Substitutions in a minibinder against a bacterial DUF192 domain-containing protein

The target was a bacterial DUF192 domain-containing protein.

Target sequence: MPTRHVAIVDETTGRTLAAEARVAERFGERLRGLMFTARLRPGEGLVIVPCASIHMLGMRFPIDAVFFDRAGVVTKVVRGLRPWVGLAFAPRGTRGVAELPLGAAVETEAGHRLRFEPPL

Starting binder sequence: DEKQKEAMKVLYKLFKAFAKKKDVDSPEVKAQIEKSAKEIVKILGLDVSVDQYVKALKLFLEHKDGKAFVEYIMNNPEEFKEEMENPKEELKEQ

Here is the predicted structure of the unmutated complex.
Amino acid sequence: MPTRHVAIVDETTGRTLAAEARVAERFGERLRGLMFTARLRPGEGLVIVPCASIHMLGMRFPIDAVFFDRAGVVTKVVRGLRPWVGLAFAPRGTRGVAELPLGAAVETEAGHRLRFEPPL
Amino acid sequence: DEKQKEAMKVLYKLFKAFAKKKDVDSPEVKAQIEKSAKEIVKILGLDVSVDQYVKALKLFLEHKDGKAFVEYIMNNPEEFKEEMENPKEELKEQ
């Protein structure tokens, strides 16, 4: 069975953050993240749920990270997390994170509302 | 890519040492964190001091998610090696 995918829209700005983000829900998928992926193409991404932290160990490319709560409200944005050195922790209440290509979250801020299609 | 693989092998050695003691403050793990950080910074040319990277590795290993990841890798060593040597070109291939 293929892993499910969602589109991610920042409803506050009207921008699509990802057209086809893979959802990582299984324990192993959540832990591996993008560690074994050579690149993300524009419009791709990874949604890790549940998740409250990001490490960049083993990563090959930088990312933008958007943390969100159970209502889809952005709790934190970290732009340009660097391979191997990046580390981020989310505020309390965070449900998960969207890991996106560098630059994808340029206009997204904490407090913005995300929509997932189909819903998470 | 050869440097990425080399750095991943160093990281694996650190995980192995951590899994034995499960305590970042033990002398053995502290020594391995410092050694691994120095090697990874050098192999990859990371733009951080070794001291900064030691702190980052310690934070990772202390975090519940880091501990869970180490346990997973130690229970699935062949999977780790295979995926390290054959990374997916695109996310949808996973």

Nothing here was measured, and all structures and outcomes came from computational prediction.

The first variant combined Ile40Met and Glu90Asp. Ile40 had packed on target Trp84, and Glu90 had formed salt bridges with target Arg39 and Arg41. Predicted binding moved neither up nor down from the starting design, which remained the parent. Met40 kept the tryptophan contact, while the shorter Asp90 lost both salt bridges, suggesting that they contributed little.

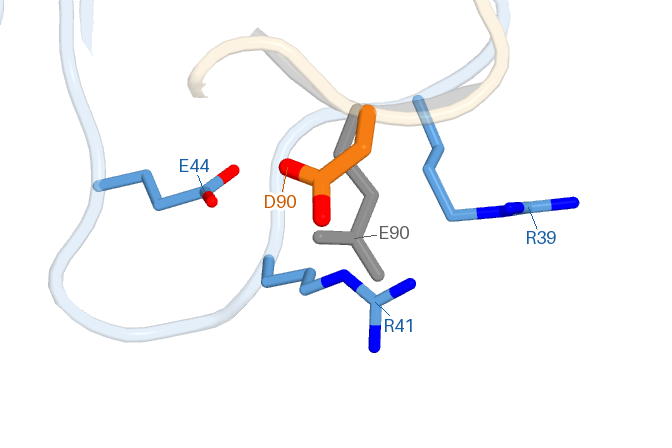
Glu90Asp near target Arg39, Arg41 and Glu44, with the old side chain gray, the new one orange and target residues blue. Only one of the repeated predictions is pictured each time, with dashes for its possible hydrogen bonds; the text follows the consensus of the predictions, so the two can differ.

Leu44Ile, Phe80Tyr and Lys88Gly came next. Leu44 had touched target Trp84, Phe80 had touched target Phe36, and Lys88 had made backbone hydrogen bonds to target Phe36 and Ala38. The set appeared neutral in the model and was dropped. Both conservative replacements kept their packing, and Gly88 retained the bond to Ala38, which needs no side chain.

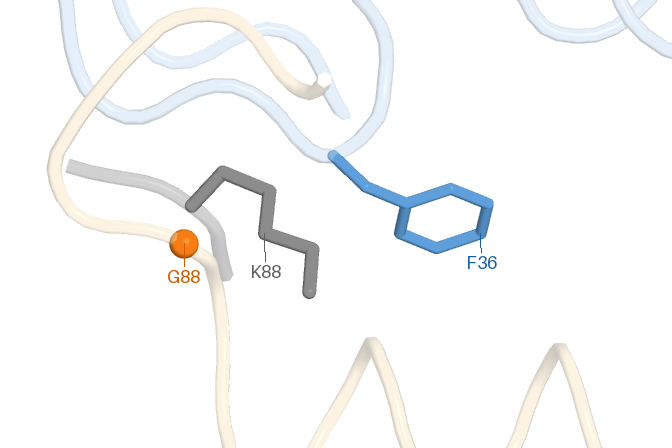
Lys88Gly beside target Phe36.

Ala68Trp and Gln94Leu replaced an alanine that grazed target Phe27 and Leu31 and a glutamine hydrogen-bonded to target Phe36 and Thr37. The computed call was that binding was down. No reliable pose emerged, so crowding by the tryptophan and loss of the glutamine's bonds both remained possible causes.

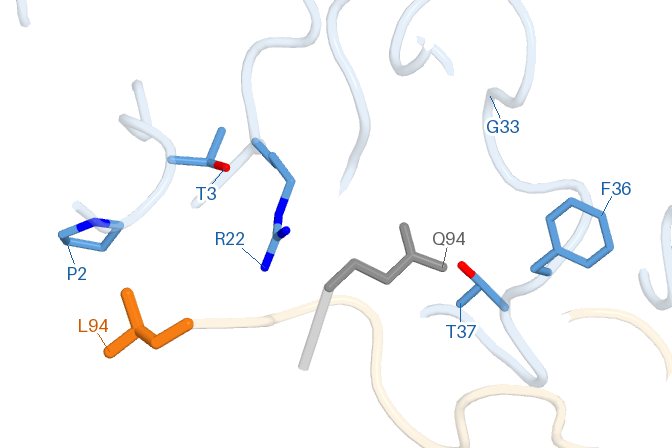
Gln94Leu, overlaid on the parent's pose, near target Arg22, Phe36 and Thr37.

Gln4Met was tried alone. In the first helix, Gln4 had packed on target Arg60 and Trp84 and hydrogen-bonded to Trp84 and the Gly58 backbone. Introducing methionine lowered predicted affinity and left the binder's placement uncertain. Methionine cannot replace those hydrogen bonds, which may have mattered in this parent.

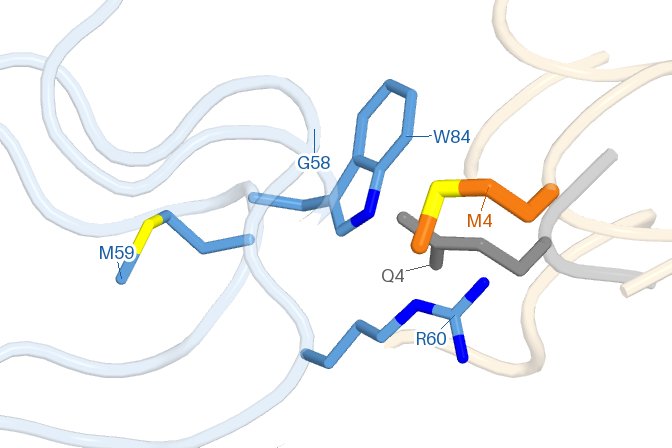
Gln4Met among target Gly58, Arg60 and Trp84.

Gln4Tyr was combined with Leu11Thr and Asp65Ser. Besides the glutamine, these replaced a leucine packed on target Leu57 and Trp84 and an aspartate hydrogen-bonded to target Ser53. Modelled binding moved downward, without a dependable pose. Three contact points had changed together, so none could be singled out.

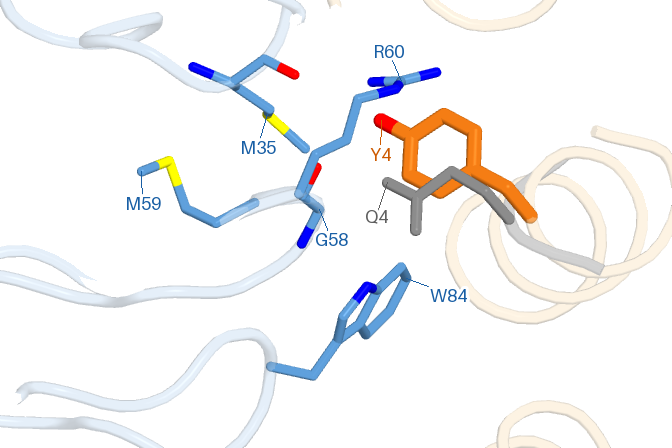
Gln4Tyr, overlaid on the parent's pose, near target Gly58, Arg60 and Trp84.

Leu59Gln and Phe60Leu altered the third helix, where Leu59 had rested on target Leu87 and Phe60 on target His55 and Leu57. The pair appeared to compromise predicted binding, and the model could not place the binder with confidence. Thinning two neighboring hydrophobic contacts at once was a plausible cause.

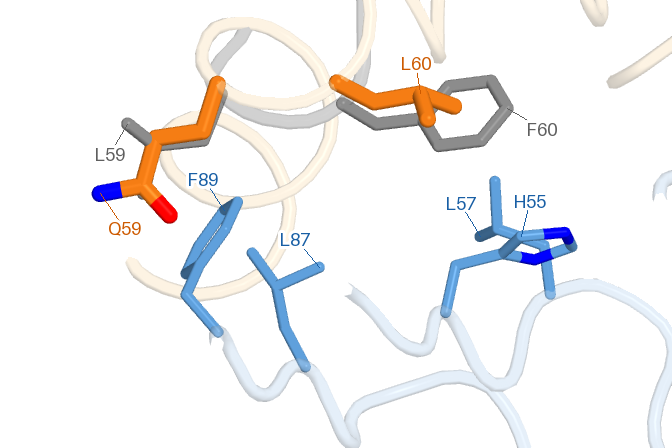
Phe60Leu and Leu59Gln, overlaid on the parent's pose, near target His55, Leu57 and Leu87.

Gln4Met returned alongside Ala56Arg and Glu90Phe. Gln4 had been bonded to target Gly58 and Trp84, Ala56 had only brushed target Leu87, and Glu90 had paired with target Arg39 and Arg41 while lying near the like-charged Glu44. Predicted binding was sharply up, and this variant became the parent. Phe90 settled among target Arg22, Leu34, Thr37, Leu40, Glu44, Gly45 and Leu46. Arg56 packed on target Val85 and hydrogen-bonded to its backbone, despite the nearby positive charge of target Arg82. Met4 still packed on target Arg60 and Trp84. Since Gln4Met alone had done worse, the gain probably came from filling the partly hydrophobic pocket, from the arginine's reach, or from both.

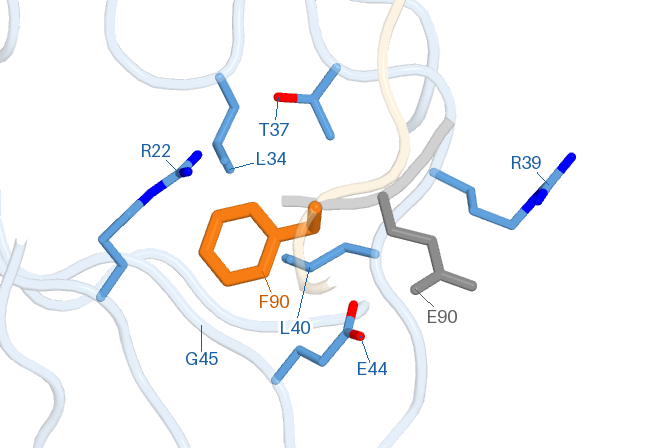
Glu90Phe among target Arg22, Leu34, Thr37, Leu40 and Glu44.

Phe69Leu changed a fourth-helix residue lying on target Leu31, Met35 and His55. It kept predicted affinity level and was not retained. Leu69 lost Met35 but held the other two, and binder Ala68 gained contact with target Leu31, perhaps compensating.

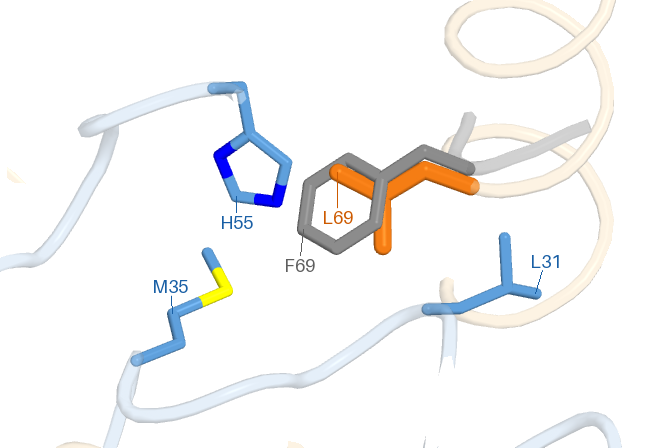
Phe69Leu against target Leu31, Met35 and His55.

The next variant carried Arg56Glu, Leu57Ile and Phe80Tyr. Arg56 had engaged target Val85, binder Leu57 had skimmed the target's own Leu57, and Phe80 had covered target Met35 and Phe36. Modelled binding fell below the parent's. Glu56 lost the backbone hydrogen bond, Ile57 made no stable contact, and Tyr80 kept only Phe36. As Phe80Tyr had been tolerated earlier, losing the arginine was a likely, though unisolated, cause.

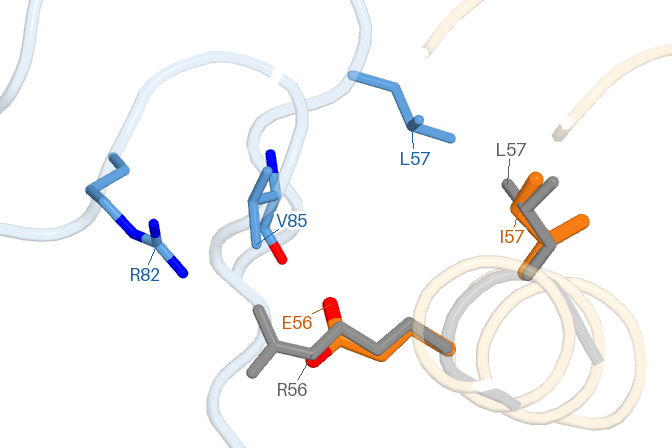
Arg56Glu and Leu57Ile near target Leu57, Arg82 and Val85.

Met4Phe and Phe60Ser replaced residues packed on target Arg60 and Trp84 and on target His55 and Leu57, respectively. The pair appeared neutral in the prediction, and the parent stayed. Ser60 gave up most of its packing, but Phe4 added target Gly58 and binder Leu57 closed onto target Leu57, so gains may have offset losses.

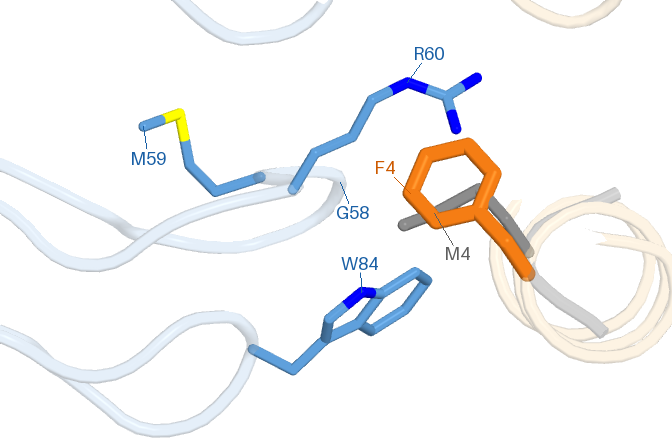
Met4Phe beside target Gly58, Arg60 and Trp84.

Met4Asp and Glu79Asp changed the methionine on target Arg60 and Trp84 and a glutamate salt-bridged to target Arg32. The computed call was flat, so neither was kept. Asp4 formed a salt bridge with Arg60, while Asp79 lost touch with the target. Position 4 seemed permissive in this parent, possibly because other contacts now held the binder in place.

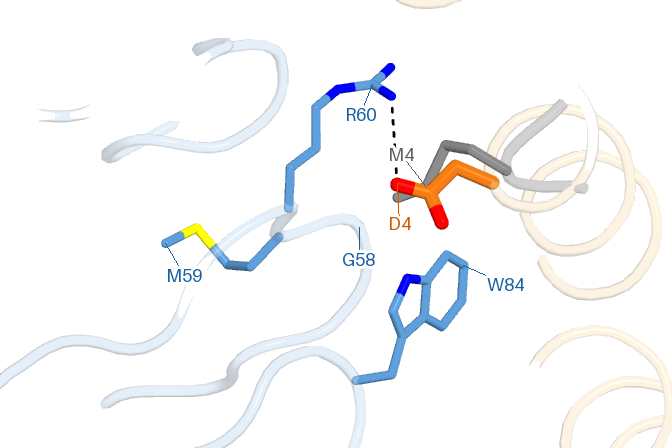
Met4Asp near target Gly58, Arg60 and Trp84.

Leu11Trp, Met84Ile and Glu89Tyr followed. Leu11 had packed on target Leu57 and Trp84, the Met84 backbone had bonded to target Arg60, and Glu89 had paired with target Arg39 and Arg41. Introducing them greatly lowered predicted affinity, and no trustworthy pose remained. Tryptophan may have been too large for position 11, though the other substitutions could also have been responsible.

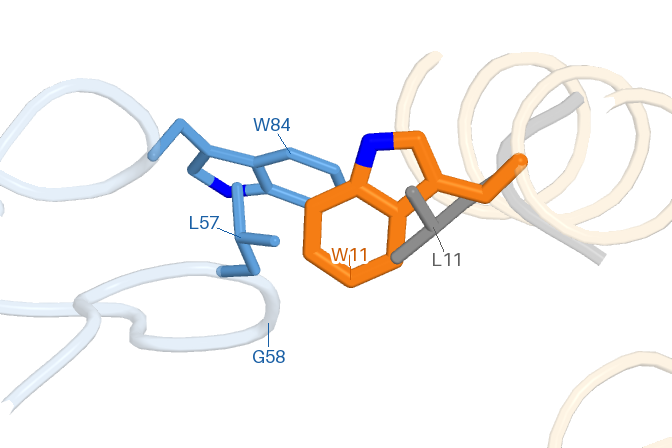
Leu11Trp beside target Leu57, Gly58 and Trp84.

Leu11Val shortened the same leucine, while Tyr72Leu replaced a ring lying on target Gly28, Leu31 and Arg32. Modelled binding moved downward. Val11 reached only target Trp84, and Leu72 shifted to target Phe27 and Leu31, leaving Gly28 and Arg32. Reduced coverage at either site could have explained the decline.

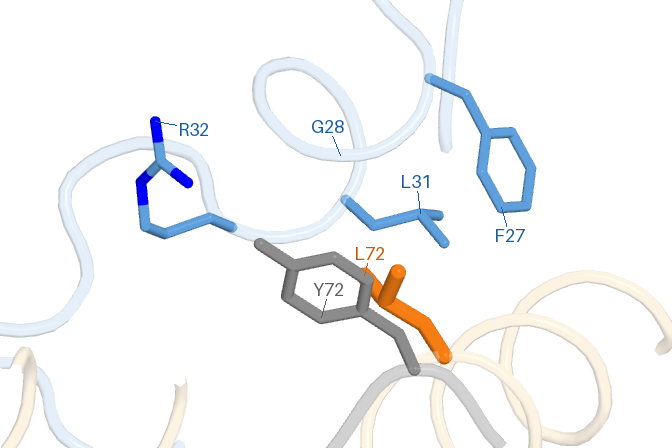
Tyr72Leu against target Phe27, Gly28, Leu31 and Arg32.

Phe69Ile and Tyr72Phe altered neighboring rings that had together covered target Gly28, Leu31, Arg32, Met35 and His55. They appeared to weaken binding in the model. Ile69 lost Met35, and Phe72 lost Gly28. Because Phe69Leu had shed Met35 harmlessly, the missing hydroxyl or isoleucine's branched shape seemed the likelier cause.

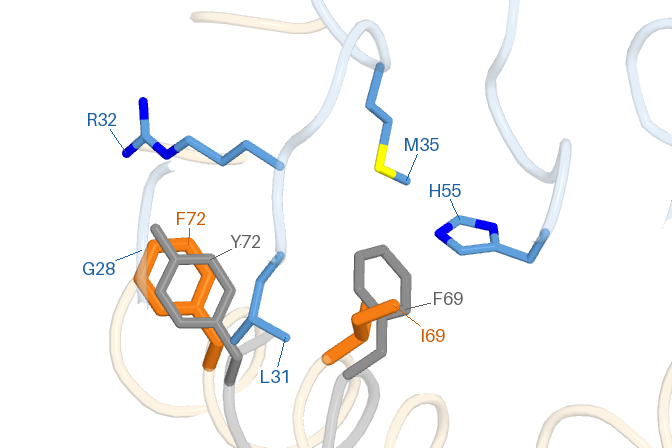
Tyr72Phe and Phe69Ile near target Gly28, Leu31, Arg32, Met35 and His55.

Leu91Met changed a tail residue in marginal contact with target His5 and Glu44. Predicted binding was flat, and leucine stayed. Met91 packed on both and on target Glu20, but a greasy side chain probably had little to gain from such polar neighbors.

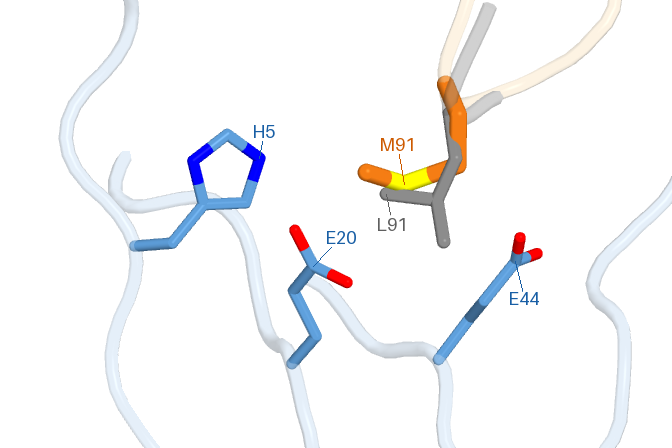
Leu91Met near target His5, Glu20 and Glu44.

Phe90Leu shrank the residue in the pocket around target Leu34 and Leu40. It preserved predicted affinity without displacing the parent. Leu90 held target Arg22, Leu34, Leu40 and Gly45 while losing Thr37, Glu44 and Leu46, suggesting that hydrophobic filling mattered more than an aromatic ring.

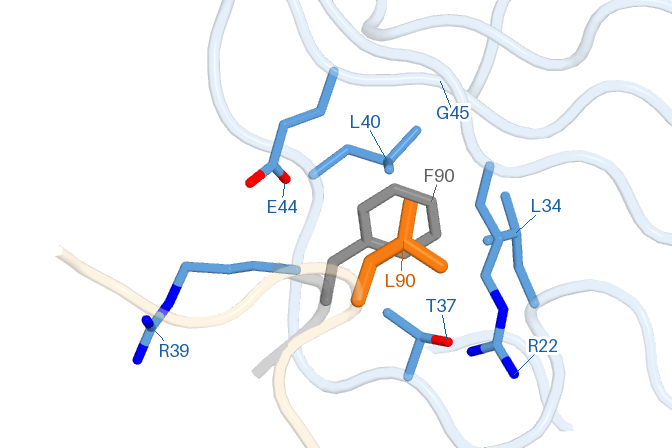
Phe90Leu among target Arg22, Leu34, Leu40 and Gly45.

Glu83Leu replaced a fifth-helix residue that had formed a salt bridge with target Arg32 and touched target Phe36. Modelled binding moved upward, and the variant became the parent. Leu83 packed on both, and binder Glu79, already paired with Arg32, now packed against it too. Leucine probably suited the phenyl ring and the arginine's hydrocarbon stem better than a second acid did.

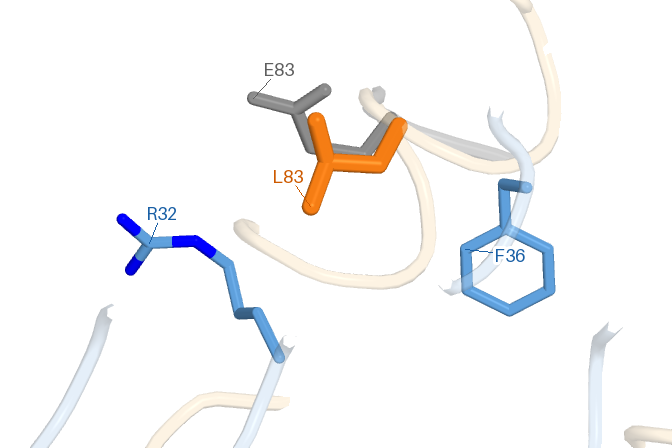
Glu83Leu against target Arg32 and Phe36.

Gln52Glu and Asp65Met changed a glutamine with no lasting target contact and the aspartate bonded to target Ser53. The pair appeared to boost predicted binding and was kept. Glu52 stayed off the interface, whereas Met65 lay along target Ser53, Ile54 and His55, and binder Leu59 regained target Leu87. The methionine's broader packing was the likelier source, although it was never tried alone.

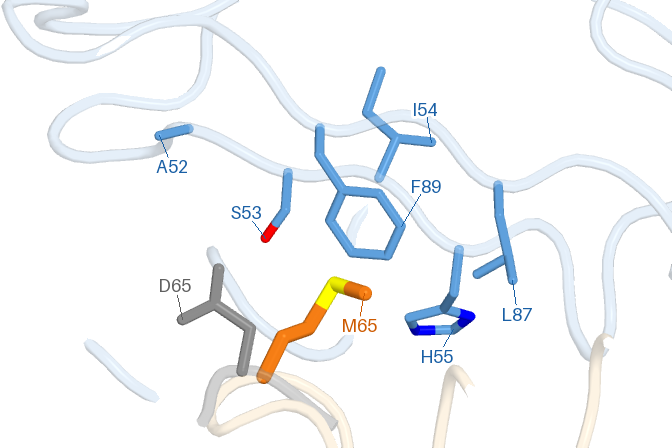
Asp65Met along target Ser53, Ile54 and His55.

This variant was the best overall, carrying Gln4Met, Gln52Glu, Ala56Arg, Asp65Met, Glu83Leu and Glu90Phe. Its interface was confidently modelled, and its predicted binding was far better than that of the starting design.

Final binder sequence: DEKMKEAMKVLYKLFKAFAKKKDVDSPEVKAQIEKSAKEIVKILGLDVSVDEYVKRLKLFLEHKMGKAFVEYIMNNPEEFKELMENPKEFLKEQ

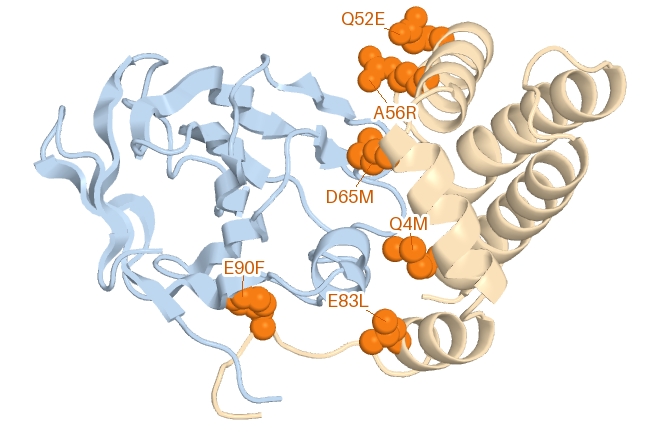
The final complex, with the target pale blue, the binder pale orange and the substituted side chains as orange spheres.

Overall, the predictions favored hydrophobic coverage of this target. Its Trp84 was enclosed by binder positions 4, 7, 8, 11, 40, 44, 46 and 53, all nonpolar or aromatic in the final design. The preferred residues elsewhere were phenylalanine or leucine at binder position 90 for the target's Leu34 and Leu40 pocket, leucine at 83 for its Arg32 and Phe36, methionine at 65 for its Ser53 to His55 strand, and arginine at 56 for its Val85 backbone. Of these gains, only the one at 83 was isolated. Binder position 69 accepted phenylalanine or leucine, and position 4 appeared flexible once the interface had improved.

The predictions argued against replacing binder Leu11 or Tyr72, or reversing the charge at 56, although those changes were always made alongside others. They also disfavored keeping acids at binder positions 83 and 90 merely for their salt bridges, where a hydrophobic side chain could pack against the target instead.